Biochemist: Trp43 stands out at this site: a large aromatic side chain on a helix of the target, a DUF2949 domain-containing protein from Acaryochloris. Our binder is a nanobody, with residues numbered sequentially along the chain rather than by an antibody scheme.
Target sequence: MSSPSQQQLIHYLQSDLGVSEKAIDLAVRLQQPLQGPIHILLWQYGLIDIVQLGKAIEWWVNEREDVTSRG
Starting binder sequence: QVQLQESGGGSVQAGGSLTLSCAASGYTSSNYLSGWFRQAPGKENEGVAAISTTTGRITYADSVKGRFTISRDNAKDTVYLRMNSLKPEDTAIYYCASDYYDDGEGDWYVYWGQGTQVTVSS

Modelled complex:
């Protein structure tokens, strides 16, 4: 079951980074046996590139540490 | 509890070489990503190189292909970035990143190191 934070990440991937629903669906299926974060699995299987990966990681970190990581 | 410690940064002239290291320590579970990211003053964070710990897939940013090499020593939990033919535009703070599952939070985290400065003068 995906967490609320993952649902937000999926929305960001689709709306801001243009990741297709088909790619998301594939990554979700891969995630069940691998238990990895969806954006890393997307990158690992060539569904996003390193530029998209970096943006997704930065978004994820900022979403979780927004008030403490800006200095 | 995972800590990432970067080293190997410094100042070099254009055309020079540096090798960055990132050692992971502390309690760890599994991870899928080891990568290097950089941020130059006034610019967005940029992915530089990443290696998958499960498949071995390696990717590079176009700006560093042919000049940078990422590798991982699994026995030491250390990731390296060998940087050759350095250019002034490679000047940035370089961060290593790794993911792990935090069972206390019930979720995945991506951890950044503290960063190491690389300065390339012309």
């Amino acid at each position: 079951m995906s967490s609320p934070s993952q649902q937000q990440l999926i929305h960001y991937l689709q709306s801001d980074l243009g990741v297709s629903e088909k790619a998301i669906d594939l990554a979700v299926r891969l995630q069940q046996p691998l238990q990895g974060p969806i954006h890393i699995l997307l990158w690992q299987y060539g569904l996003i590139d390193i530029v998209q990966l970096g943006k997704a990681i930065e978004w994820w970190v900022n979403e979780r540490e927004d008030v403490t990581s800006r200095g | 509890q995972v800590q990432l410690q970067e080293s190997g940064g410094g100042s070099v002239q254009a055309g020079g070489s540096l090798t960055l290291s990132c050692a992971a320590s502390g309690y760890t579970s599994s991870n899928y990503l080891s990568g290097w990211f950089r941020q130059a003053p006034g610019k967005e964070n940029e992915g530089v190189a990443a290696i998958s710990t499960t498949t071995g897939r390696i990717t590079y940013a176009d700006s560093v292909k042919g000049r940078f090499t990422i590798s991982r020593d699994n026995a030491k939990d250390t990731v390296y970035l060998r940087m050759n033919s350095l250019k002034p535009e490679d000047t940035a703070i370089y961060y290593c990143a790794s993911d792990y599952y935090d069972d206390g939070e019930g979720d995945w985290y991506v951890y950044w190191g503290q960063g190491t400065q690389v300065t390339v003068s012309s």
What holds the two together at the outset?

Structural biologist: Keep in mind that the structures are computed, and every change in binding is a prediction, not a measurement. In the starting model, the binder's Leu33, Ala50, Ser52 and Thr59 pack against the target's Trp43. Beyond it, binder Tyr32 and Trp108 cover the loop from Leu34 to Pro37, binder Val110 touches Ile57, and binder Asp107 forms a salt bridge with target Arg64.

Biochemist: Start in CDR2, with Thr55 to Val. True or false: this variant is predicted to outperform the starting design.

Structural biologist: False; the two are predicted to tie, so the starting design stands. Thr55 packs on target Gln44, and Val55 does the same. The two side chains are similar in size, which probably explains the small effect. Binder Tyr32 loses its packing on Leu34, apparently at little cost.

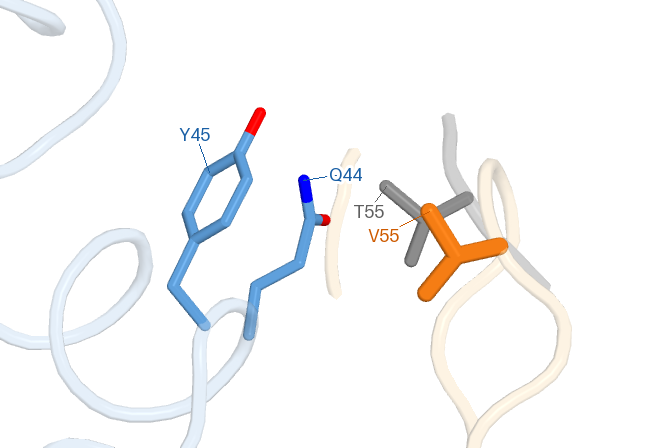
Close-up of Thr55 to Val, with the old side chain gray, the new one orange, and target residues Gln44 and Tyr45 blue. Throughout, dashed lines are the polar contacts of just the one model drawn; the description keeps to bonds found in a majority of the models.

Biochemist: The second step pairs Ser30 to Gly in CDR1 with Glu105 to Tyr in CDR3. Does the pair impair predicted binding?

Structural biologist: No; binding is predicted to stay about the same, and neither mutation is kept. Residue 30 has no steady target contact before or after. Glu105 has none either, whereas Tyr105 packs on target Arg64, Val67 and Thr68. Meanwhile binder Thr55 loses its packing on Gln44. The contacts don't show why the new ones bring no benefit.

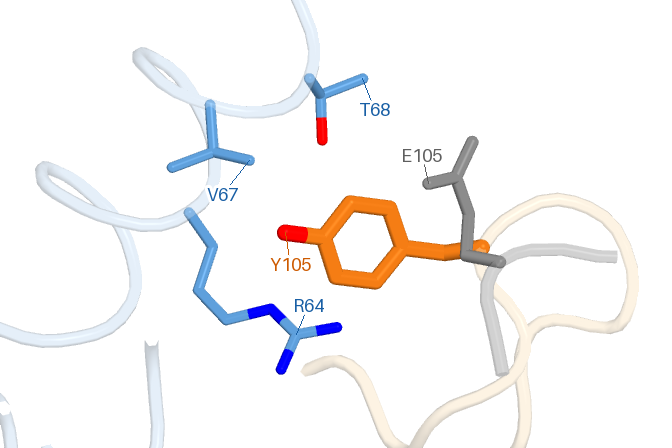
Close-up of Glu105 to Tyr, with target residues Arg64, Val67 and Thr68.

Biochemist: Consider Tyr32 to Pro in CDR1 together with Val110 to Tyr in CDR3. Do they raise, lower or preserve predicted binding?

Structural biologist: They raise it, and both are carried forward. Tyr32 had packed on target Leu34, Gln35 and Gly36 and hydrogen-bonded to the backbone of Leu34; Pro32 keeps only the packing on Gln35. Val110 touched Ile57 alone, while Tyr110 packs on His39, Ile40, Ile57, Trp60 and Val61 and hydrogen-bonds to His39. The larger aromatic side chain plausibly helps, but the mutations came together, so neither can take the credit.

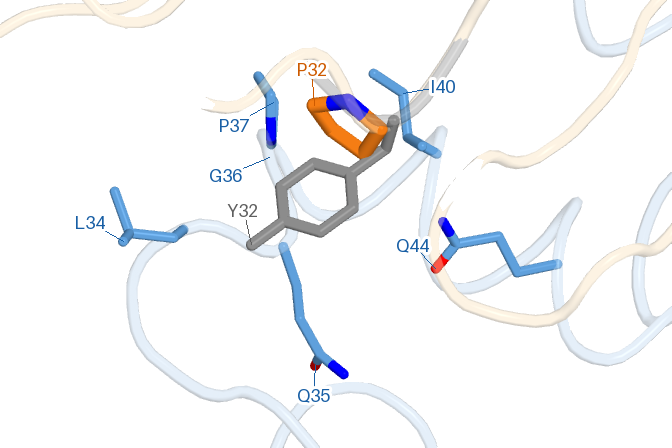
Close-up of Tyr32 to Pro, with target residues Leu34, Gln35, Gly36, Pro37, Ile40 and Gln44.

Biochemist: From that new best, take Ser30 to Arg in CDR1, Arg57 to Leu in CDR2 and Tyr109 to Phe in CDR3. I would be grateful to learn whether the triple variant is expected to keep, gain or lose binding.

Structural biologist: It is likely to keep it, with no clear gain, so none of the three is adopted. Arg30 loses Ser30's hydrogen bond to the backbone of target Leu34. Leu57 gives up Arg57's hydrogen bond to the backbone of Trp43, but packs on Trp43 as well as Gln44. Phe109 still packs on Arg64 without Tyr109's hydrogen bond. Perhaps the added nonpolar packing at 57 offsets the lost polar contacts; the step can't separate them.

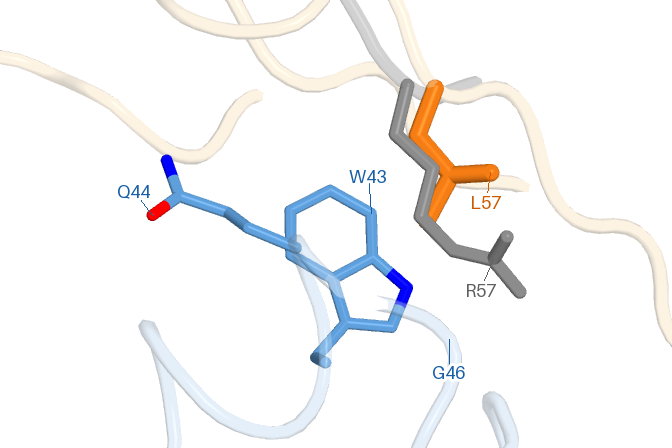
Close-up of Arg57 to Leu, with target residues Trp43, Gln44 and Gly46.

Biochemist: Position 57 again, this time alone: Arg57 to His. What happens to binding?

Structural biologist: It likely goes up, and His57 joins the best design so far. Arg57 hydrogen-bonds to the backbone of target Trp43 and packs on Gln44. His57 keeps both contacts and adds packing on Trp43. An aromatic ring that can also hydrogen-bond probably suits this spot.

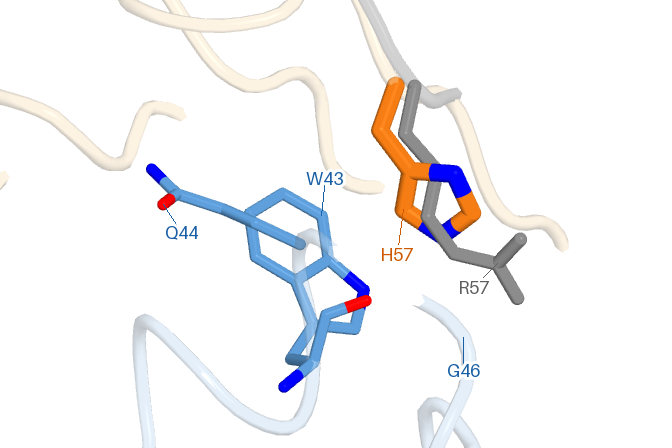
Close-up of Arg57 to His, with target residues Trp43, Gln44 and Gly46.

Biochemist: In CDR1, Leu33 to Tyr. True or false: it is predicted to outperform the best design so far.

Structural biologist: True; it is predicted to bind better, and Tyr33 is carried forward. Leu33 packs on target Ile40 and Trp43. Tyr33 holds both and extends to Leu53 and Ile57. The larger aromatic side chain likely covers more of this nonpolar patch.

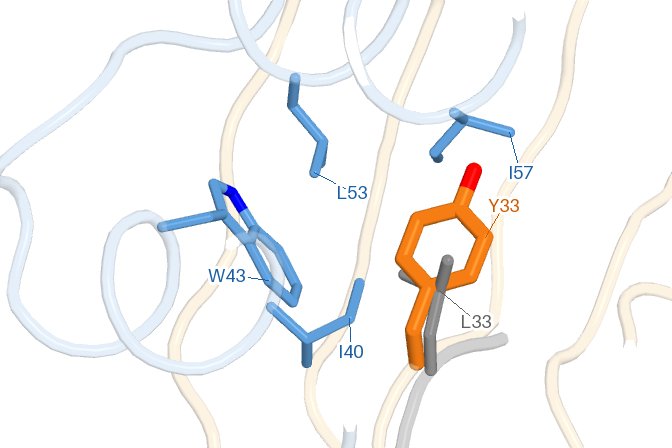
Close-up of Leu33 to Tyr, with target residues Ile40, Trp43, Leu53 and Ile57.

Biochemist: Now three together: Pro32 to Leu and Tyr33 to Phe in CDR1, with Tyr110 to Val in CDR3. Do they impair predicted binding?

Structural biologist: Yes, severely, so the best design so far is unchanged. Before the step, Pro32 packs on target Gln35, Tyr33 on the patch from Ile40 to Ile57, and Tyr110 on His39, Ile57, Trp60 and Val61, with a hydrogen bond to His39. The variant yields no trustworthy bound arrangement, so there are no new contacts to interpret. Shrinking Tyr110 to Val may contribute, but the blame can't be divided.

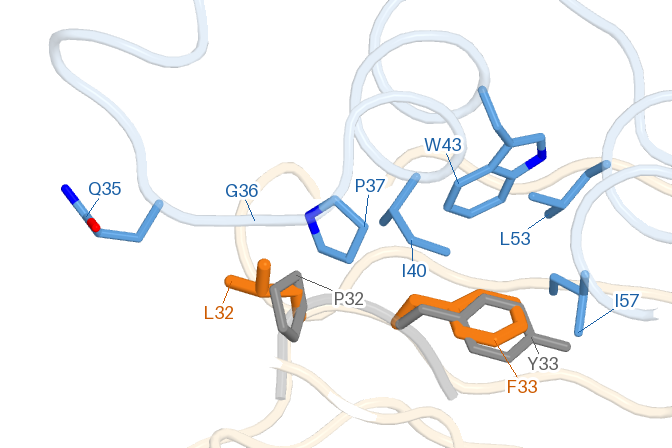
Close-up of Tyr33 to Phe and Pro32 to Leu, with target residues Gln35, Gly36, Pro37, Ile40, Trp43, Leu53 and Ile57.

Biochemist: Consider His57 to Glu in CDR2. Does it raise, lower or preserve predicted binding?

Structural biologist: It lowers it, and His57 stays. Glu57 still packs on target Trp43, but loses the hydrogen bond to that residue's backbone and the packing on Gln44. A negatively charged, nonaromatic side chain seems a poorer partner here.

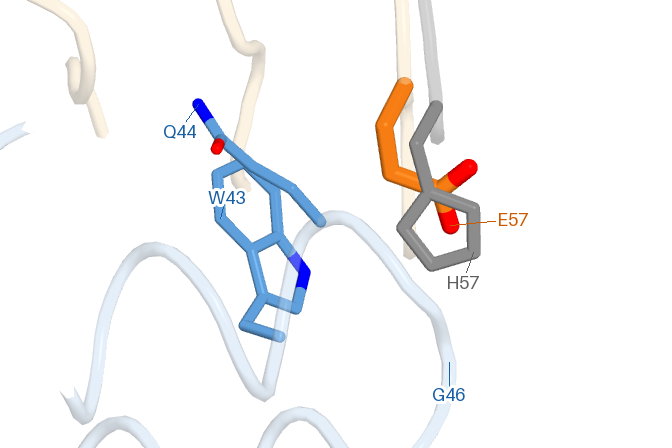
Close-up of His57 to Glu, with target residues Trp43, Gln44 and Gly46.

Biochemist: Next, Pro32 to Ile and Tyr33 to Leu in CDR1, plus Thr54 to Val in CDR2. I'd like to know whether this variant is expected to keep, gain or lose binding.

Structural biologist: It is likely to lose binding, and the best design so far holds. Ile32 keeps the contact with target Gln35 and adds Ile40. Leu33, however, gives up Ile57, and binder Phe37 loses its packing there too. Thr54 hydrogen-bonds to Gln44; Val54, with no hydroxyl, only grazes it. Those losses probably outweigh the gain, though their shares are unknown.

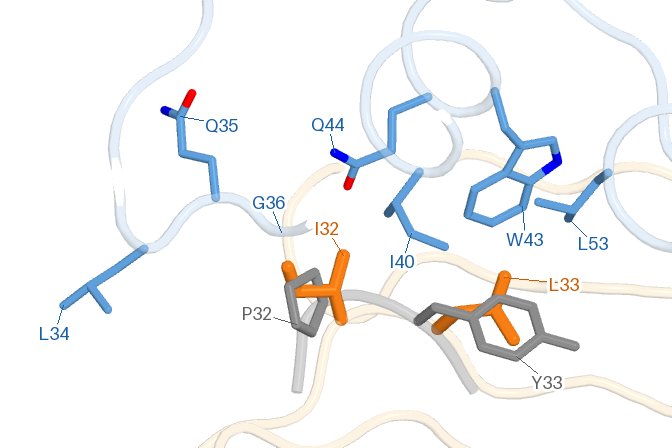
Close-up of Tyr33 to Leu and Pro32 to Ile, with target residues Leu34, Gln35, Gly36, Ile40, Trp43, Gln44 and Leu53.

Biochemist: What happens to binding when Ala50, in CDR2, becomes Phe?

Structural biologist: It likely goes down, and by a large margin, so Ala50 is retained. Ala50 packs on target Trp43. With Phe50 the model no longer settles on a reliable bound arrangement, so contacts can't show the cause. Crowding by the much larger side chain is a reasonable inference.

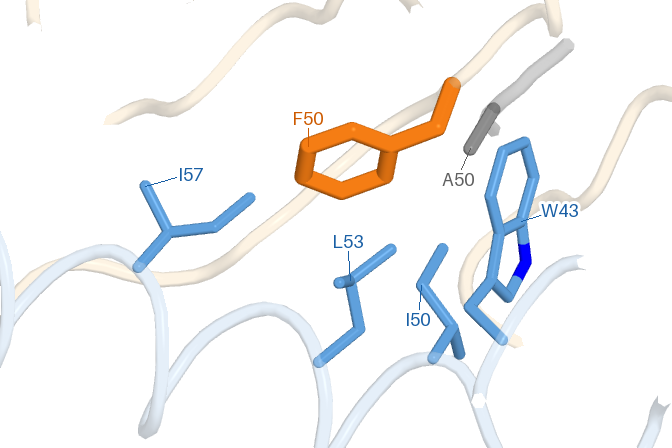
Close-up of Ala50 to Phe, with target residues Trp43, Ile50, Leu53 and Ile57.

Biochemist: Back to CDR3 for Tyr110 to Trp. True or false: it is predicted to outperform the best design so far.

Structural biologist: False; it is predicted to underperform, and Tyr110 stays. Trp110 keeps target Ile57 and Val61 and gains Ile40, and binder Pro32 also reaches Ile40. But Tyr110's packing on His39 and Trp60 is gone, along with its hydrogen bond to His39. Size and aromaticity alone don't seem to replace that combination.

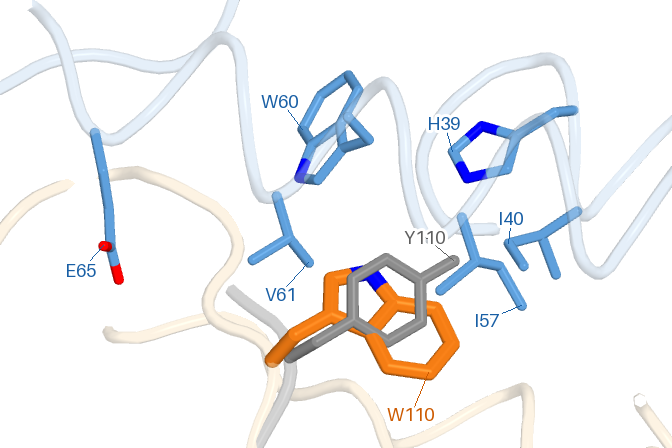
Close-up of Tyr110 to Trp, with target residues His39, Ile40, Ile57, Trp60, Val61 and Glu65.

Biochemist: Another triple: Pro32 to Ile in CDR1, with Asp99 to Leu and Tyr110 to Val in CDR3. Does it impair predicted binding?

Structural biologist: Yes, by a large margin, and none of the three is kept. Val110 packs on target Trp60 and Val61 but loses both contacts with His39 and the packing on Ile57. Ile32 trades Gln35 for Leu34. Leu99 packs on Pro37 and Trp60, where Asp99 had only slight contact with Pro37 and Ile40. Binder Tyr101 and Trp108 pick up Pro33, though Trp108 leaves Leu34. The smaller side chain at 110 may weigh most, but the step doesn't isolate it.

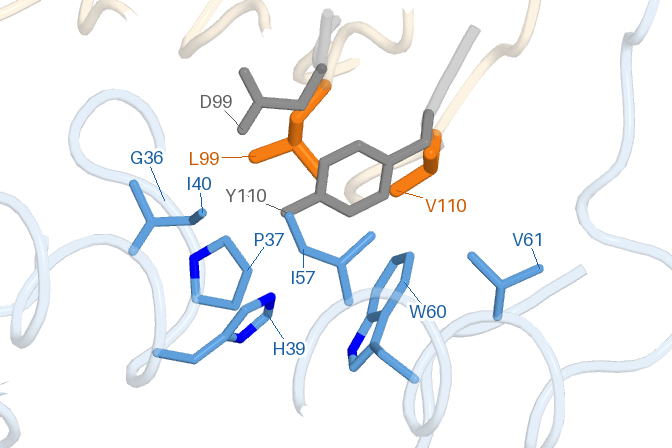
Close-up of Tyr110 to Val and Asp99 to Leu, with target residues Gly36, Pro37, His39, Ile40, Ile57, Trp60 and Val61.

Biochemist: Consider Tyr33 to Asn in CDR1 with Asp99 to Tyr and Trp108 to His in CDR3. Is predicted binding raised, lowered or preserved?

Structural biologist: Lowered, drastically; the best design so far is untouched. Tyr33 covers target Ile40, Trp43, Leu53 and Ile57, while Trp108 packs on Leu34, Gly36 and Pro37 and makes a backbone hydrogen bond to Trp60. The variant gives no dependable bound model. Replacing two large aromatics with smaller, more polar side chains may well hurt, but the contributions remain tangled.

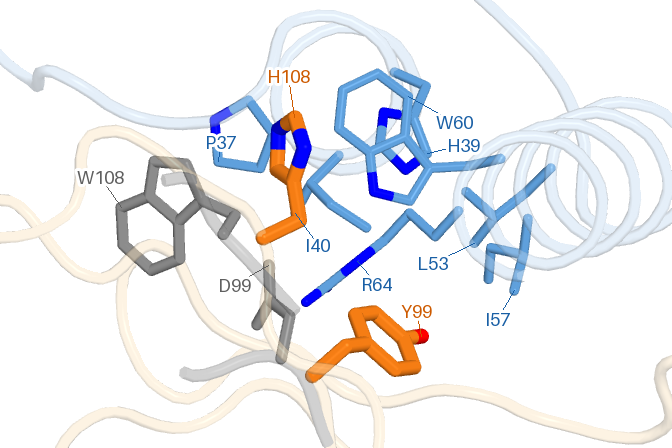
Close-up of Trp108 to His and Asp99 to Tyr, with target residues Pro37, His39, Ile40, Leu53, Ile57, Trp60 and Arg64.

Biochemist: Now Tyr33 to Leu in CDR1 and His57 to Lys in CDR2. Is this pair expected to keep, gain or lose binding?

Structural biologist: It is likely to lose a great deal, so Tyr33 and His57 both remain. Leu33 again misses target Ile57, as does binder Phe37. Lys57 still packs on Trp43 and Gln44 but lacks His57's hydrogen bond to the backbone of Trp43. New packing by binder Thr59 on Ile50 and Asp99 on Ile40 doesn't compensate. Reduced aromatic contact is a likely factor, though the size of the drop isn't fully explained.

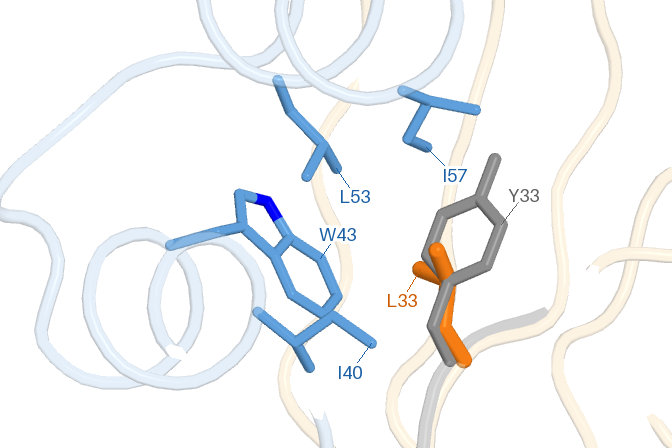
Close-up of Tyr33 to Leu, with target residues Ile40, Trp43, Leu53 and Ile57.

Biochemist: What happens to binding with Asp107 to Trp in CDR3?

Structural biologist: It likely goes down, and Asp107 is kept. Asp107 packs on target Arg64 and forms a salt bridge with it. Trp107 does neither, and makes only a marginal contact with Ser3. Losing a negative charge opposite a positive one is the likeliest reason.

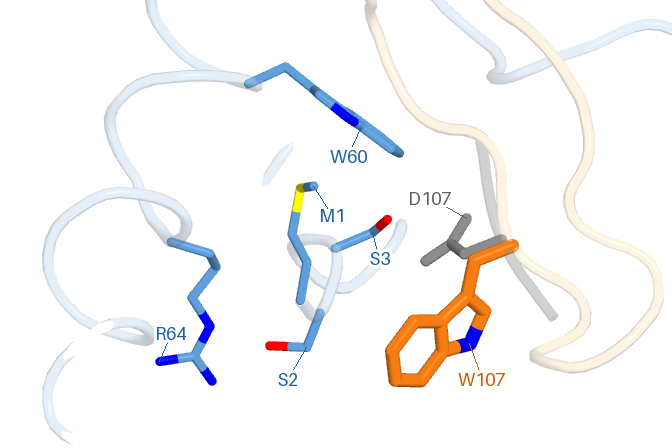
Close-up of Asp107 to Trp, with target residues Met1, Ser2, Ser3, Trp60 and Arg64.

Biochemist: Position 50 once more, with Ala50 to Val. True or false: the variant is predicted to outperform the best design so far.

Structural biologist: False; it is predicted to do far worse, so Ala50 stays. Ala50's packing on target Trp43 can't be compared with anything, because the Val50 model lacks a credible bound arrangement. Val is only modestly larger than Ala, so space here may be very tight.

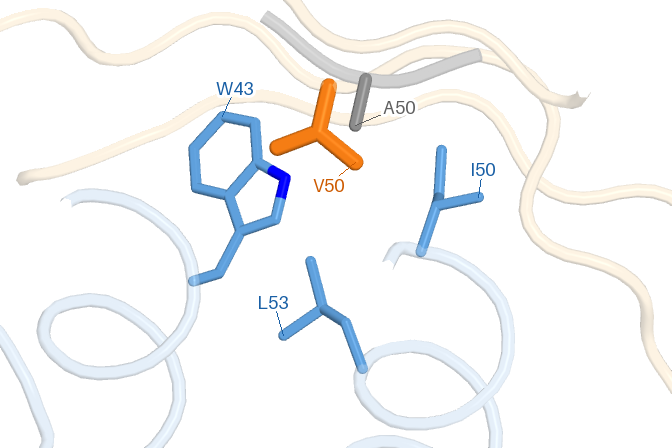
Close-up of Ala50 to Val, with target residues Trp43, Ile50 and Leu53.

Biochemist: Take Thr55 to Val in CDR2 with Asp99 to Leu and Tyr109 to Arg in CDR3. Does this triple impair predicted binding?

Structural biologist: No, it improves it, and all three are carried forward. Val55 packs on target Gln44 as Thr55 did. Leu99 packs on Pro37 and Ile40, which Asp99 only skimmed. Arg109 loses Tyr109's packing and hydrogen bond with Arg64, leaving no steady contact. Binder Pro32 gains a backbone hydrogen bond to Gln44. A nonpolar side chain beside Pro37 and Ile40 plausibly helps, but the gain belongs to the trio.

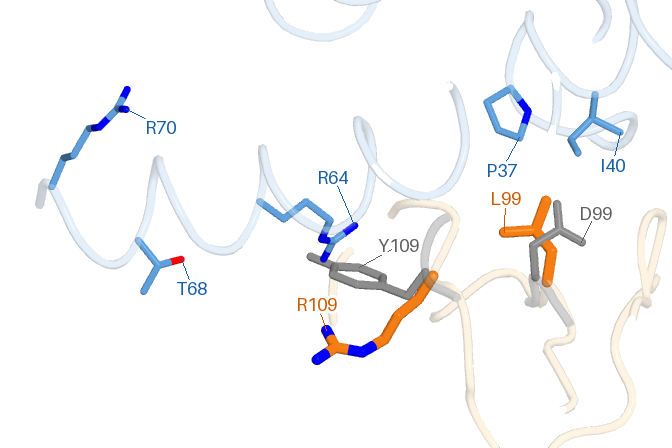
Close-up of Tyr109 to Arg and Asp99 to Leu, with target residues Pro37, Ile40, Arg64, Thr68 and Arg70.

Biochemist: Consider Trp108 to Met with Tyr110 to Met, both in CDR3. Do they raise, lower or preserve predicted binding?

Structural biologist: They lower it, and neither is adopted. Met108 keeps target Gly36 but loses Leu34 and Pro37. Met110 still packs on Ile57, Trp60 and Val61, without either His39 contact. Binder Pro32 also leaves Gln35. New packing by binder Asn45 on Glu58, Leu99 on Trp60 and Tyr101 on Leu34 doesn't make up for it. Losing two aromatic side chains probably matters, in unknown proportion.

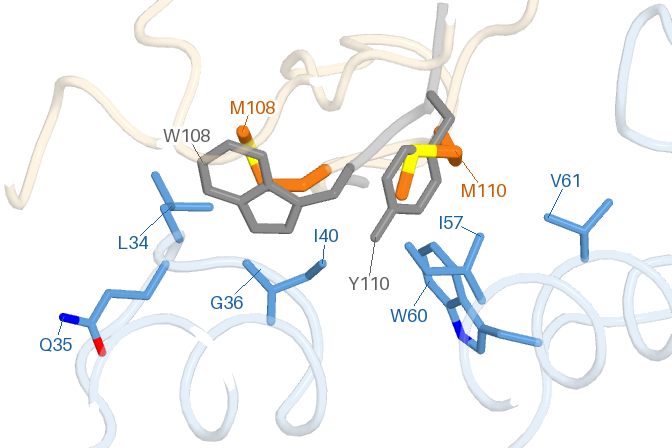
Close-up of Tyr110 to Met and Trp108 to Met, with target residues Leu34, Gln35, Gly36, Ile40, Ile57, Trp60 and Val61.

Biochemist: That was the last step. Which design comes out on top?

Structural biologist: The one with Pro32, Tyr33, Val55, His57, Leu99, Arg109 and Tyr110. It is predicted to bind far better than the starting design, and its modelled interface is confident, though real binding remains unknown.
Final binder sequence: QVQLQESGGGSVQAGGSLTLSCAASGYTSSNPYSGWFRQAPGKENEGVAAISTTVGHITYADSVKGRFTISRDNAKDTVYLRMNSLKPEDTAIYYCASLYYDDGEGDWRYYWGQGTQVTVSS

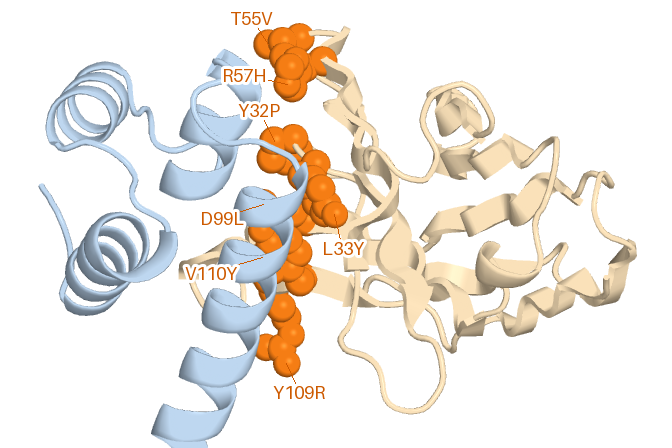
The whole final complex, target pale blue and binder pale orange, with side chains that differ from the start as orange spheres.

Biochemist: So what does this target want from a binder?

Structural biologist: The predictions favor aromatic side chains over its nonpolar helical surface. At 33, Tyr beats Leu in a direct comparison, reaching Ile40, Trp43, Leu53 and Ile57. At 110, Tyr beats Trp directly, pairing broad packing with a hydrogen bond to His39; Val and Met appear only in losing combinations. At 57, His beats both Arg and Glu on its own, combining contact with Trp43 and a hydrogen bond to its backbone.

Biochemist: And the remaining positions?

Structural biologist: Keep 50 small: Ala is favored over both Val and Phe. Keep Asp at 107 rather than Trp, although in the final model it packs on Trp60 instead of pairing with Arg64. Trp108 over the Leu34 to Pro37 loop and Thr54 hydrogen-bonded to Gln44 look worth keeping, but their replacements were only tried in combinations. Pro32 and Leu99 each arrived in a winning group, so their own value is unsettled. Position 55 accepts Thr or Val, and 109 seems tolerant. Above all, avoid bulk at 50, an acid at 57, and giving up the aromatic contacts at 33 and 110.